User: The target is a nucleotidyltransferase from Chroococcales.

Target sequence: MSTALDLSQEQWSSYKGAKLPAIQSDHERWQRGWQVAYFLAHLLREQFGATQVAVFGSLSNREDFDIYSDLDLIVWGIHPTRFYQAVAAVTAVSNEFEVDLVDGDTPPLHLSKSLSGALAI

Starting minibinder: SAFMSEAFRELMRVAKAGGTQEELFSVLDRVKEKYGADVDAEEVKRKVREEVKHTDNLIDMIIVIMGALH

Structure prediction before any mutation:
Amino acid sequence: MSTALDLSQEQWSSYKGAKLPAIQSDHERWQRGWQVAYFLAHLLREQFGATQVAVFGSLSNREDFDIYSDLDLIVWGIHPTRFYQAVAAVTAVSNEFEVDLVDGDTPPLHLSKSLSGALAI
Amino acid sequence: SAFMSEAFRELMRVAKAGGTQEELFSVLDRVKEKYGADVDAEEVKRKVREEVKHTDNLIDMIIVIMGALH
Repeated sequence: MSTALDLSQEQWSSYKGAKLPAIQSDHERWQRGWQVAYFLAHLLREQFGATQVAVFGSLSNREDFDIYSDLDLIVWGIHPTRFYQAVAAVTAVSNEFEVDLVDGDTPPLHLSKSLSGALAI
Repeated sequence: SAFMSEAFRELMRVAKAGGTQEELFSVLDRVKEKYGADVDAEEVKRKVREEVKHTDNLIDMIIVIMGALH
């Protein structure tokens, strides 16, 4: 576990690779989005001490998901001094998806309705 | 689960060390056996080969593996 906690932004950038082959349908992109989200949840837990992770926004509602959709994640339990590192790590993983990471321990007030349908992963 | 946590840690250890797809598959087999996980490891390997056939990027492979193990 200590080696996972020592990863830097540069180490994460060096692990970044070529995208998976382009998929022609919104459904296949949605499935790839969930694959990335599950990977990110494990990364946040194992490398940053996250105690809970959830998806919200369009990933959680297939009808709202399209080729422009981001991955919206909310996370709890990350020490405040490490949150910026966690953001950097999750945004560096995928070339296909932009990732928005919300700190669930200090959630923005304007997102309270968006978070009502969040799905724990 | 302890299985998912160890699978992730060991797969990432291979990727950090600059390993190979074969090493990732060996990790999957070893962790599955250790925990007695009800996982079709050959189907997971097939998905990795199909979905990541254009690159040797280990992080992309681990993404597919972890998604298939969910």

All structures and binding effects discussed here are computed, not measured.

The first mutant changes binder residues S5 and E51, which hydrogen-bond to target E46 and Q35, respectively. Weaker or stronger: the binder with S5→N and E51→F?

Model: Much weaker in the prediction, with no reliable binding mode. Disrupting those hydrogen bonds may be responsible.

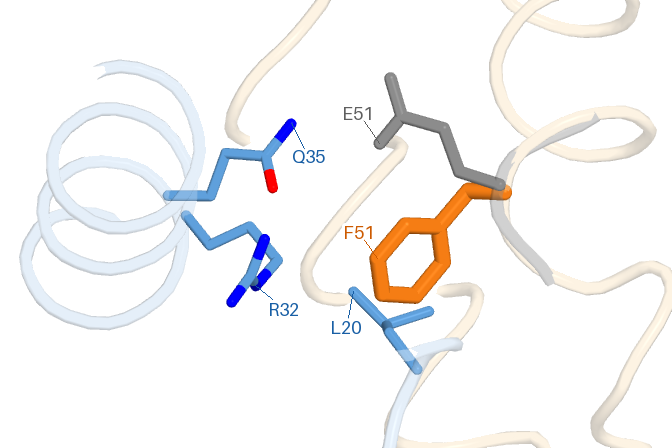
E51→F overlaid on the earlier pose near target L20, R32 and Q35, with the old side chain gray, the new orange and target residues blue. Only one of the repeated predictions is pictured each time, with dashes for its possible hydrogen bonds; the description keeps to bonds found in a majority of the models.

User: Binder F8 nestles among target F39, H42, L43 and E46, while H70 touches and hydrogen-bonds to target Y38. Do F8→H and H70→V reduce affinity?

Model: Yes, predicted affinity drops sharply, and no convincing complex forms. Histidine may be too polar to replace F8, though either mutation could be responsible.

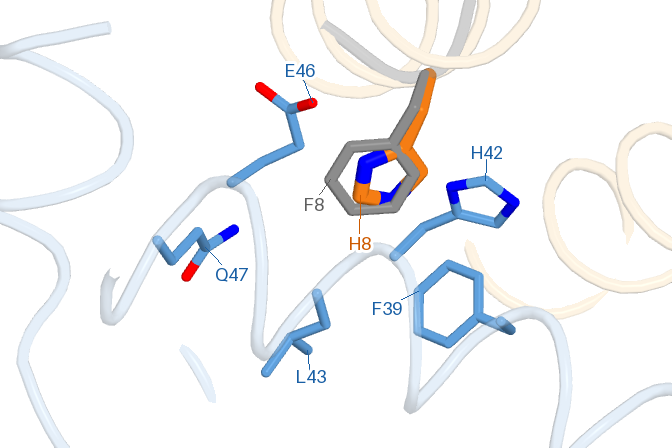
F8→H overlaid on the earlier pose near target F39, H42, L43 and E46.

User: Binder R9 touches target M1 and forms a salt bridge with E46. Can R9→F be regarded as beneficial for engaging the target?

Model: No, it is predicted to be highly detrimental, leaving the binder's placement uncertain. The likely reason is that phenylalanine cannot pair with E46's carboxylate.

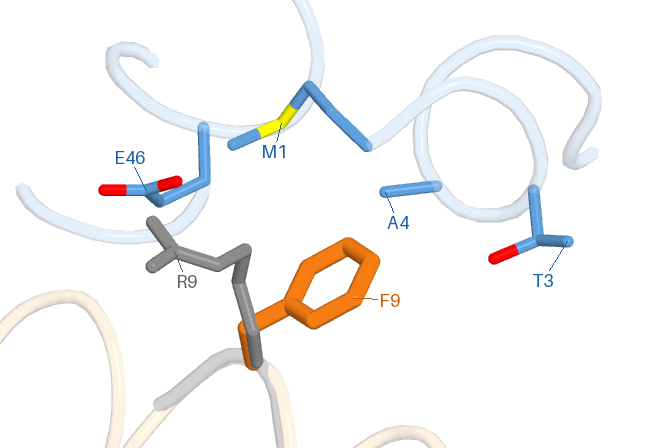
R9→F overlaid on the earlier pose near target M1 and E46.

User: Binder I59 contacts target Y15 and F39, and M66 meets target H42. Could I59→V with M66→F weaken the interaction?

Model: Unlikely; the pair is predicted to strengthen it and becomes the current lead. V59 touches only F39, F66 rests against H42, and binder H70 gains a hydrogen bond to H42. Aromatic packing may help, but neither mutation is isolated.

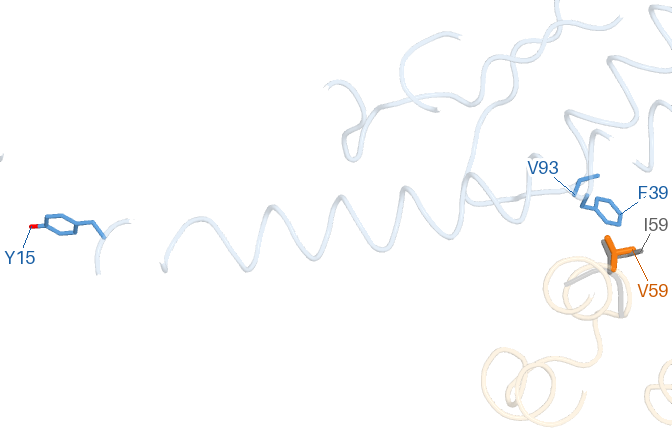
I59→V near target Y15, F39 and V93.

User: Binder R9 still pairs with target E46, and H70 engages target Y38 and H42. Weaker or stronger with R9→Y and H70→I?

Model: Far weaker, the prediction says, with no dependable pose. Losing both a salt bridge and a hydrogen bond could explain it.

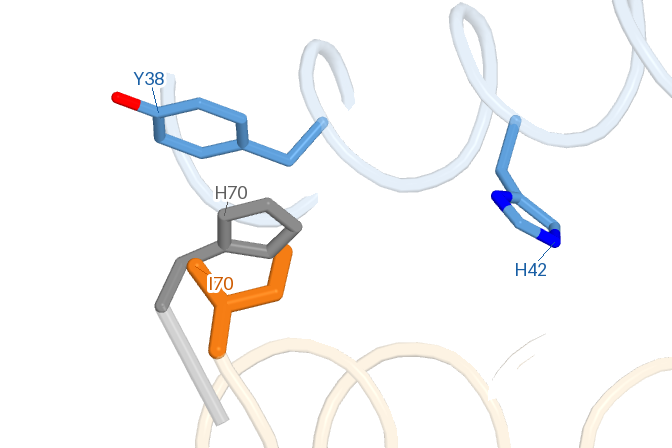
H70→I near target Y38 and H42.

User: Binder F66 lies against target H42. Does F66→Y reduce affinity?

Model: Yes, computed affinity falls steeply, and the complex becomes uncertain. Only a hydroxyl is added, so perhaps it lacks room or a hydrogen-bond partner.

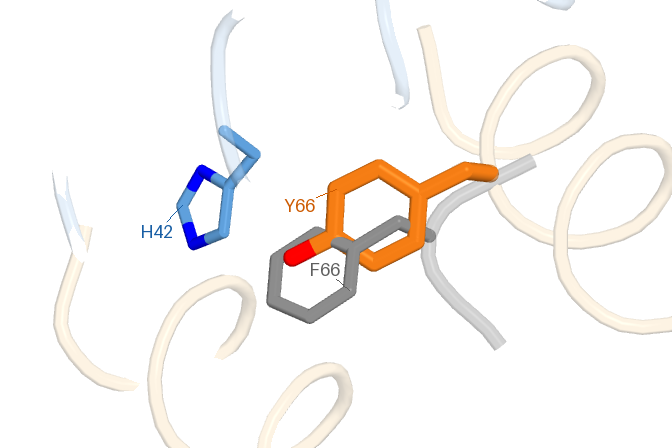
F66→Y beside target H42.

User: R9→N replaces the binder arginine that pairs with target E46. Can it be regarded as beneficial?

Model: Yes, it benefits predicted binding and joins the current lead. N9 hydrogen-bonds to E46, suggesting that this position needs a hydrogen-bond donor more than a positive charge.

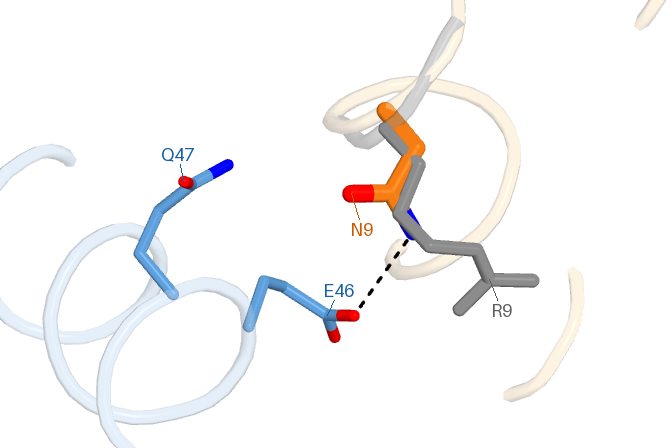
R9→N near target E46 and Q47.

User: Binder V59 touches target F39, and H70 touches target Y38. Could V59→L with H70→F weaken the interaction?

Model: Yes, it is expected to weaken greatly. Yet L59 adds target V93 and F70 adds target H42, with both old contacts retained, so the contacts do not explain the loss.

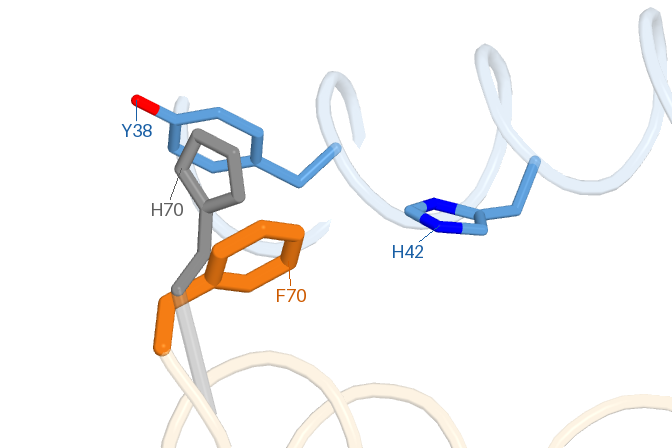
H70→F near target Y38 and H42.

User: Binder S5 and E51 still hydrogen-bond to target E46 and Q35. Weaker or stronger with S5→H and E51→H?

Model: Much weaker as modelled, with no clear placement. The rings may fail to reproduce the original hydrogen-bond geometry.

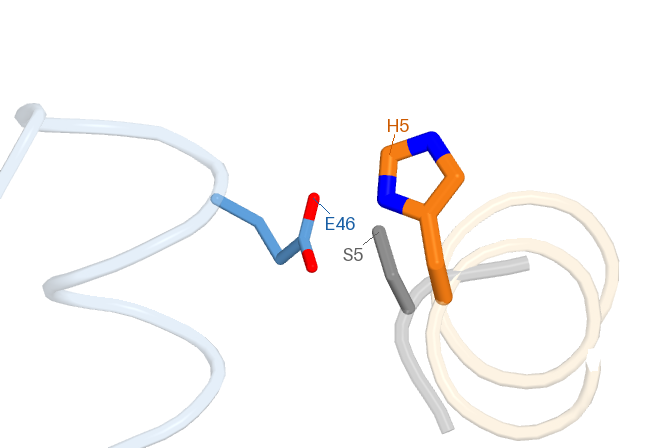
S5→H beside target E46.

User: Binder F8 contacts target F39, H42, L43 and E46, while I63 contacts target Q35, V36 and F39. Do F8→Q and I63→V reduce affinity?

Model: Yes, predicted affinity decreases greatly, and no trustworthy pose emerges. Both mutations remove hydrophobic bulk, probably loosening the fit around F39.

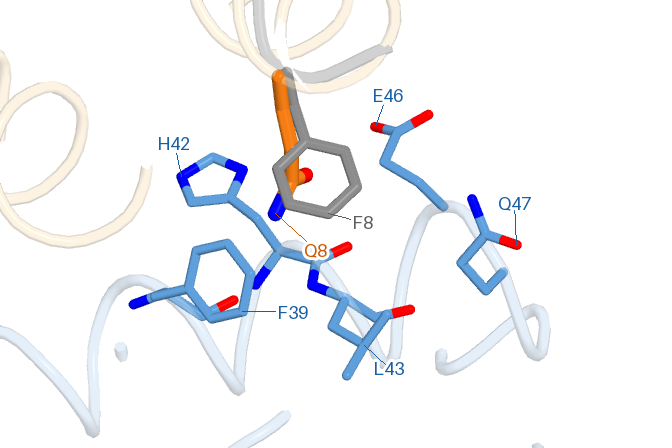
F8→Q overlaid on the earlier pose near target F39, H42, L43 and E46.

User: Binder I63 sits against target Q35, V36 and F39, whereas its neighbor V64 only grazes Q35. Can I63→R with V64→I be considered beneficial?

Model: No, the pair is very detrimental to modelled binding, leaving no credible complex. A charged arginine plausibly clashes with this largely nonpolar patch, though V64→I may contribute.

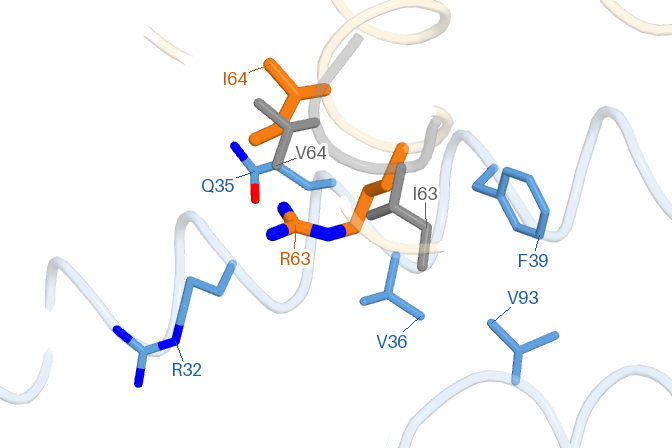
I63→R and V64→I overlaid on the earlier pose near target Q35, V36 and F39.

User: Binder K16 and G67 only brush target Q47 and Q35, respectively. Could K16→Y with G67→A weaken the interaction?

Model: Unlikely; the computed interaction strengthens, making this the current lead. Y16 leans on Q47 and hydrogen-bonds to it, and A67 meets Q35. These gains apparently outweigh the loss of binder E51's hydrogen bond to Q35. Alanine may also steady the fourth helix.

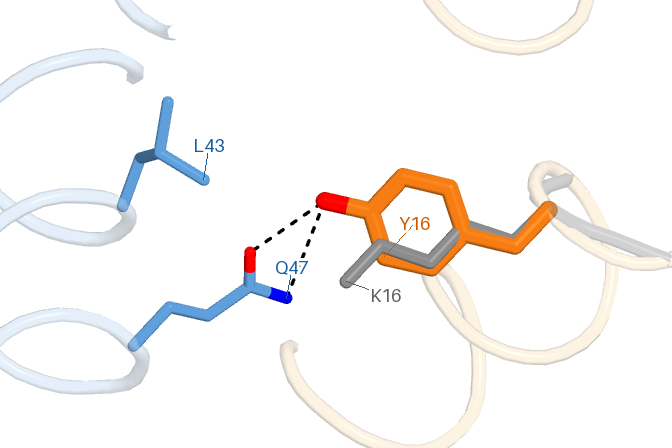
K16→Y near target L43 and Q47, with the old binder overlaid on the new pose.

User: Binder I62 rests against target F39. Weaker or stronger with I62→M?

Model: Far weaker, by prediction. M62 still touches F39, while binder F66 gains that contact and V59 loses it. Replacing a branched side chain with a flexible one may rearrange the cluster unfavorably.

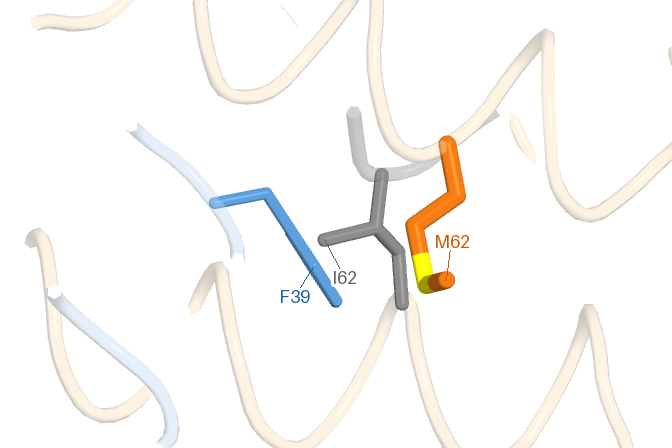
I62→M beside target F39.

User: Binder R30, in the second helix, has no lasting target contact, and V59 touches target F39. Do R30→E and V59→I reduce affinity?

Model: No, predicted affinity increases, and both enter the current lead. E30 makes no consistent contact, and the restored I59 still meets F39. Its extra carbon might improve the fit, but the contacts do not reveal which mutation helps.

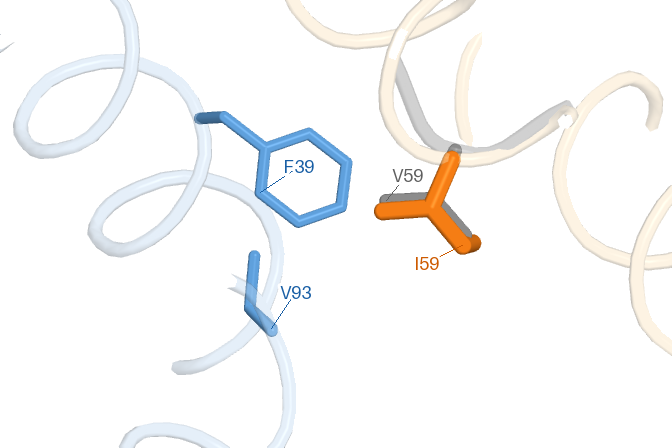
V59→I near target F39 and V93.

User: Binder N9 hydrogen-bonds to target E46, while binder E50 has no regular partner on the target. Can N9→M with E50→Q be regarded as beneficial?

Model: No, it is predicted to be strongly detrimental. Neither new residue holds a target contact, and binder Y16 loses its packing against target Q47. The missing bond to E46 is the likeliest cause, consistent with the other position 9 mutants.

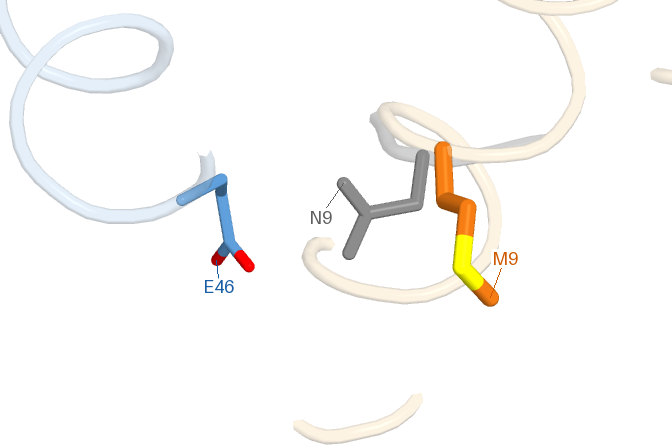
N9→M near target E46.

User: Binder Y16 lies against target Q47 and hydrogen-bonds to it, and H70 touches target Y38. Could Y16→K with H70→Q weaken the interaction?

Model: Yes, it is expected to weaken it. Q70 keeps the Y38 contact, but K16 scarcely reaches Q47, which points toward the lost tyrosine without proving it.

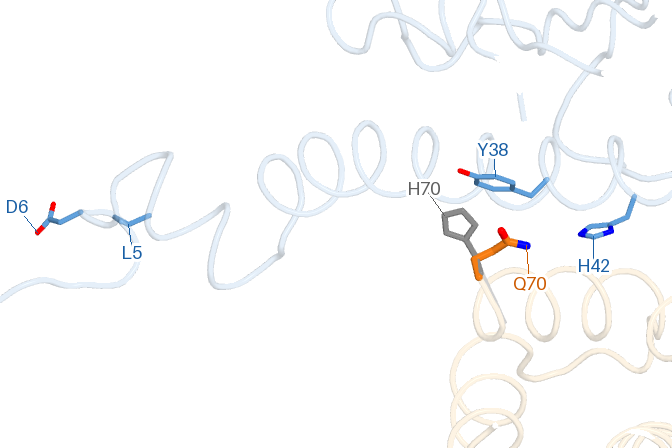
H70→Q near target Y38 and H42.

User: Which design is best overall, and what does this target want?

Model: The best carries R9→N, K16→Y, R30→E, M66→F and G67→A. It has a confidently modelled interface and is predicted to bind far better than the start.

Its sequence: SAFMSEAFNELMRVAYAGGTQEELFSVLDEVKEKYGADVDAEEVKRKVREEVKHTDNLIDMIIVIFAALH

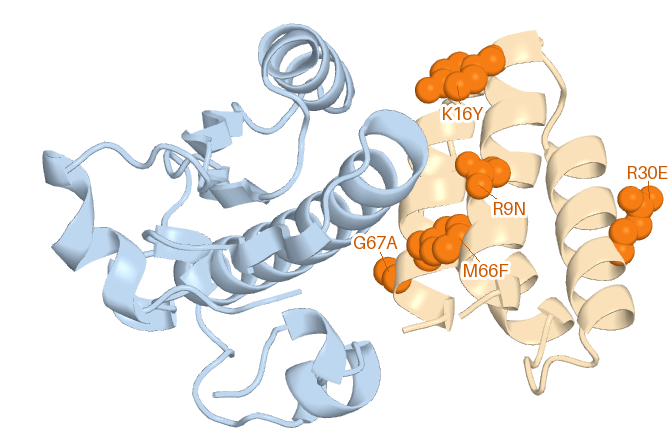
The final complex, with the target pale blue, the binder pale orange and side chains that differ from the start as orange spheres.

The predictions favor closely fitted hydrophobic side chains around target F39: F8 and M12 from the binder's first helix, and isoleucines 59, 62 and 63 from its fourth. Binder M4 and F66 cover target H42, while F66 and H70 meet target Y38. They also favor compact hydrogen-bond donors, S5 and N9, facing target E46, plus Y16 against target Q47 and A67 against target Q35.

They argue against bulky, largely nonpolar residues at binder position 9, methionine at 62 and tyrosine at 66. Polar replacements for F8, a charge at 63 and substitutions of S5 or H70 also look risky, although that evidence comes only from paired mutations.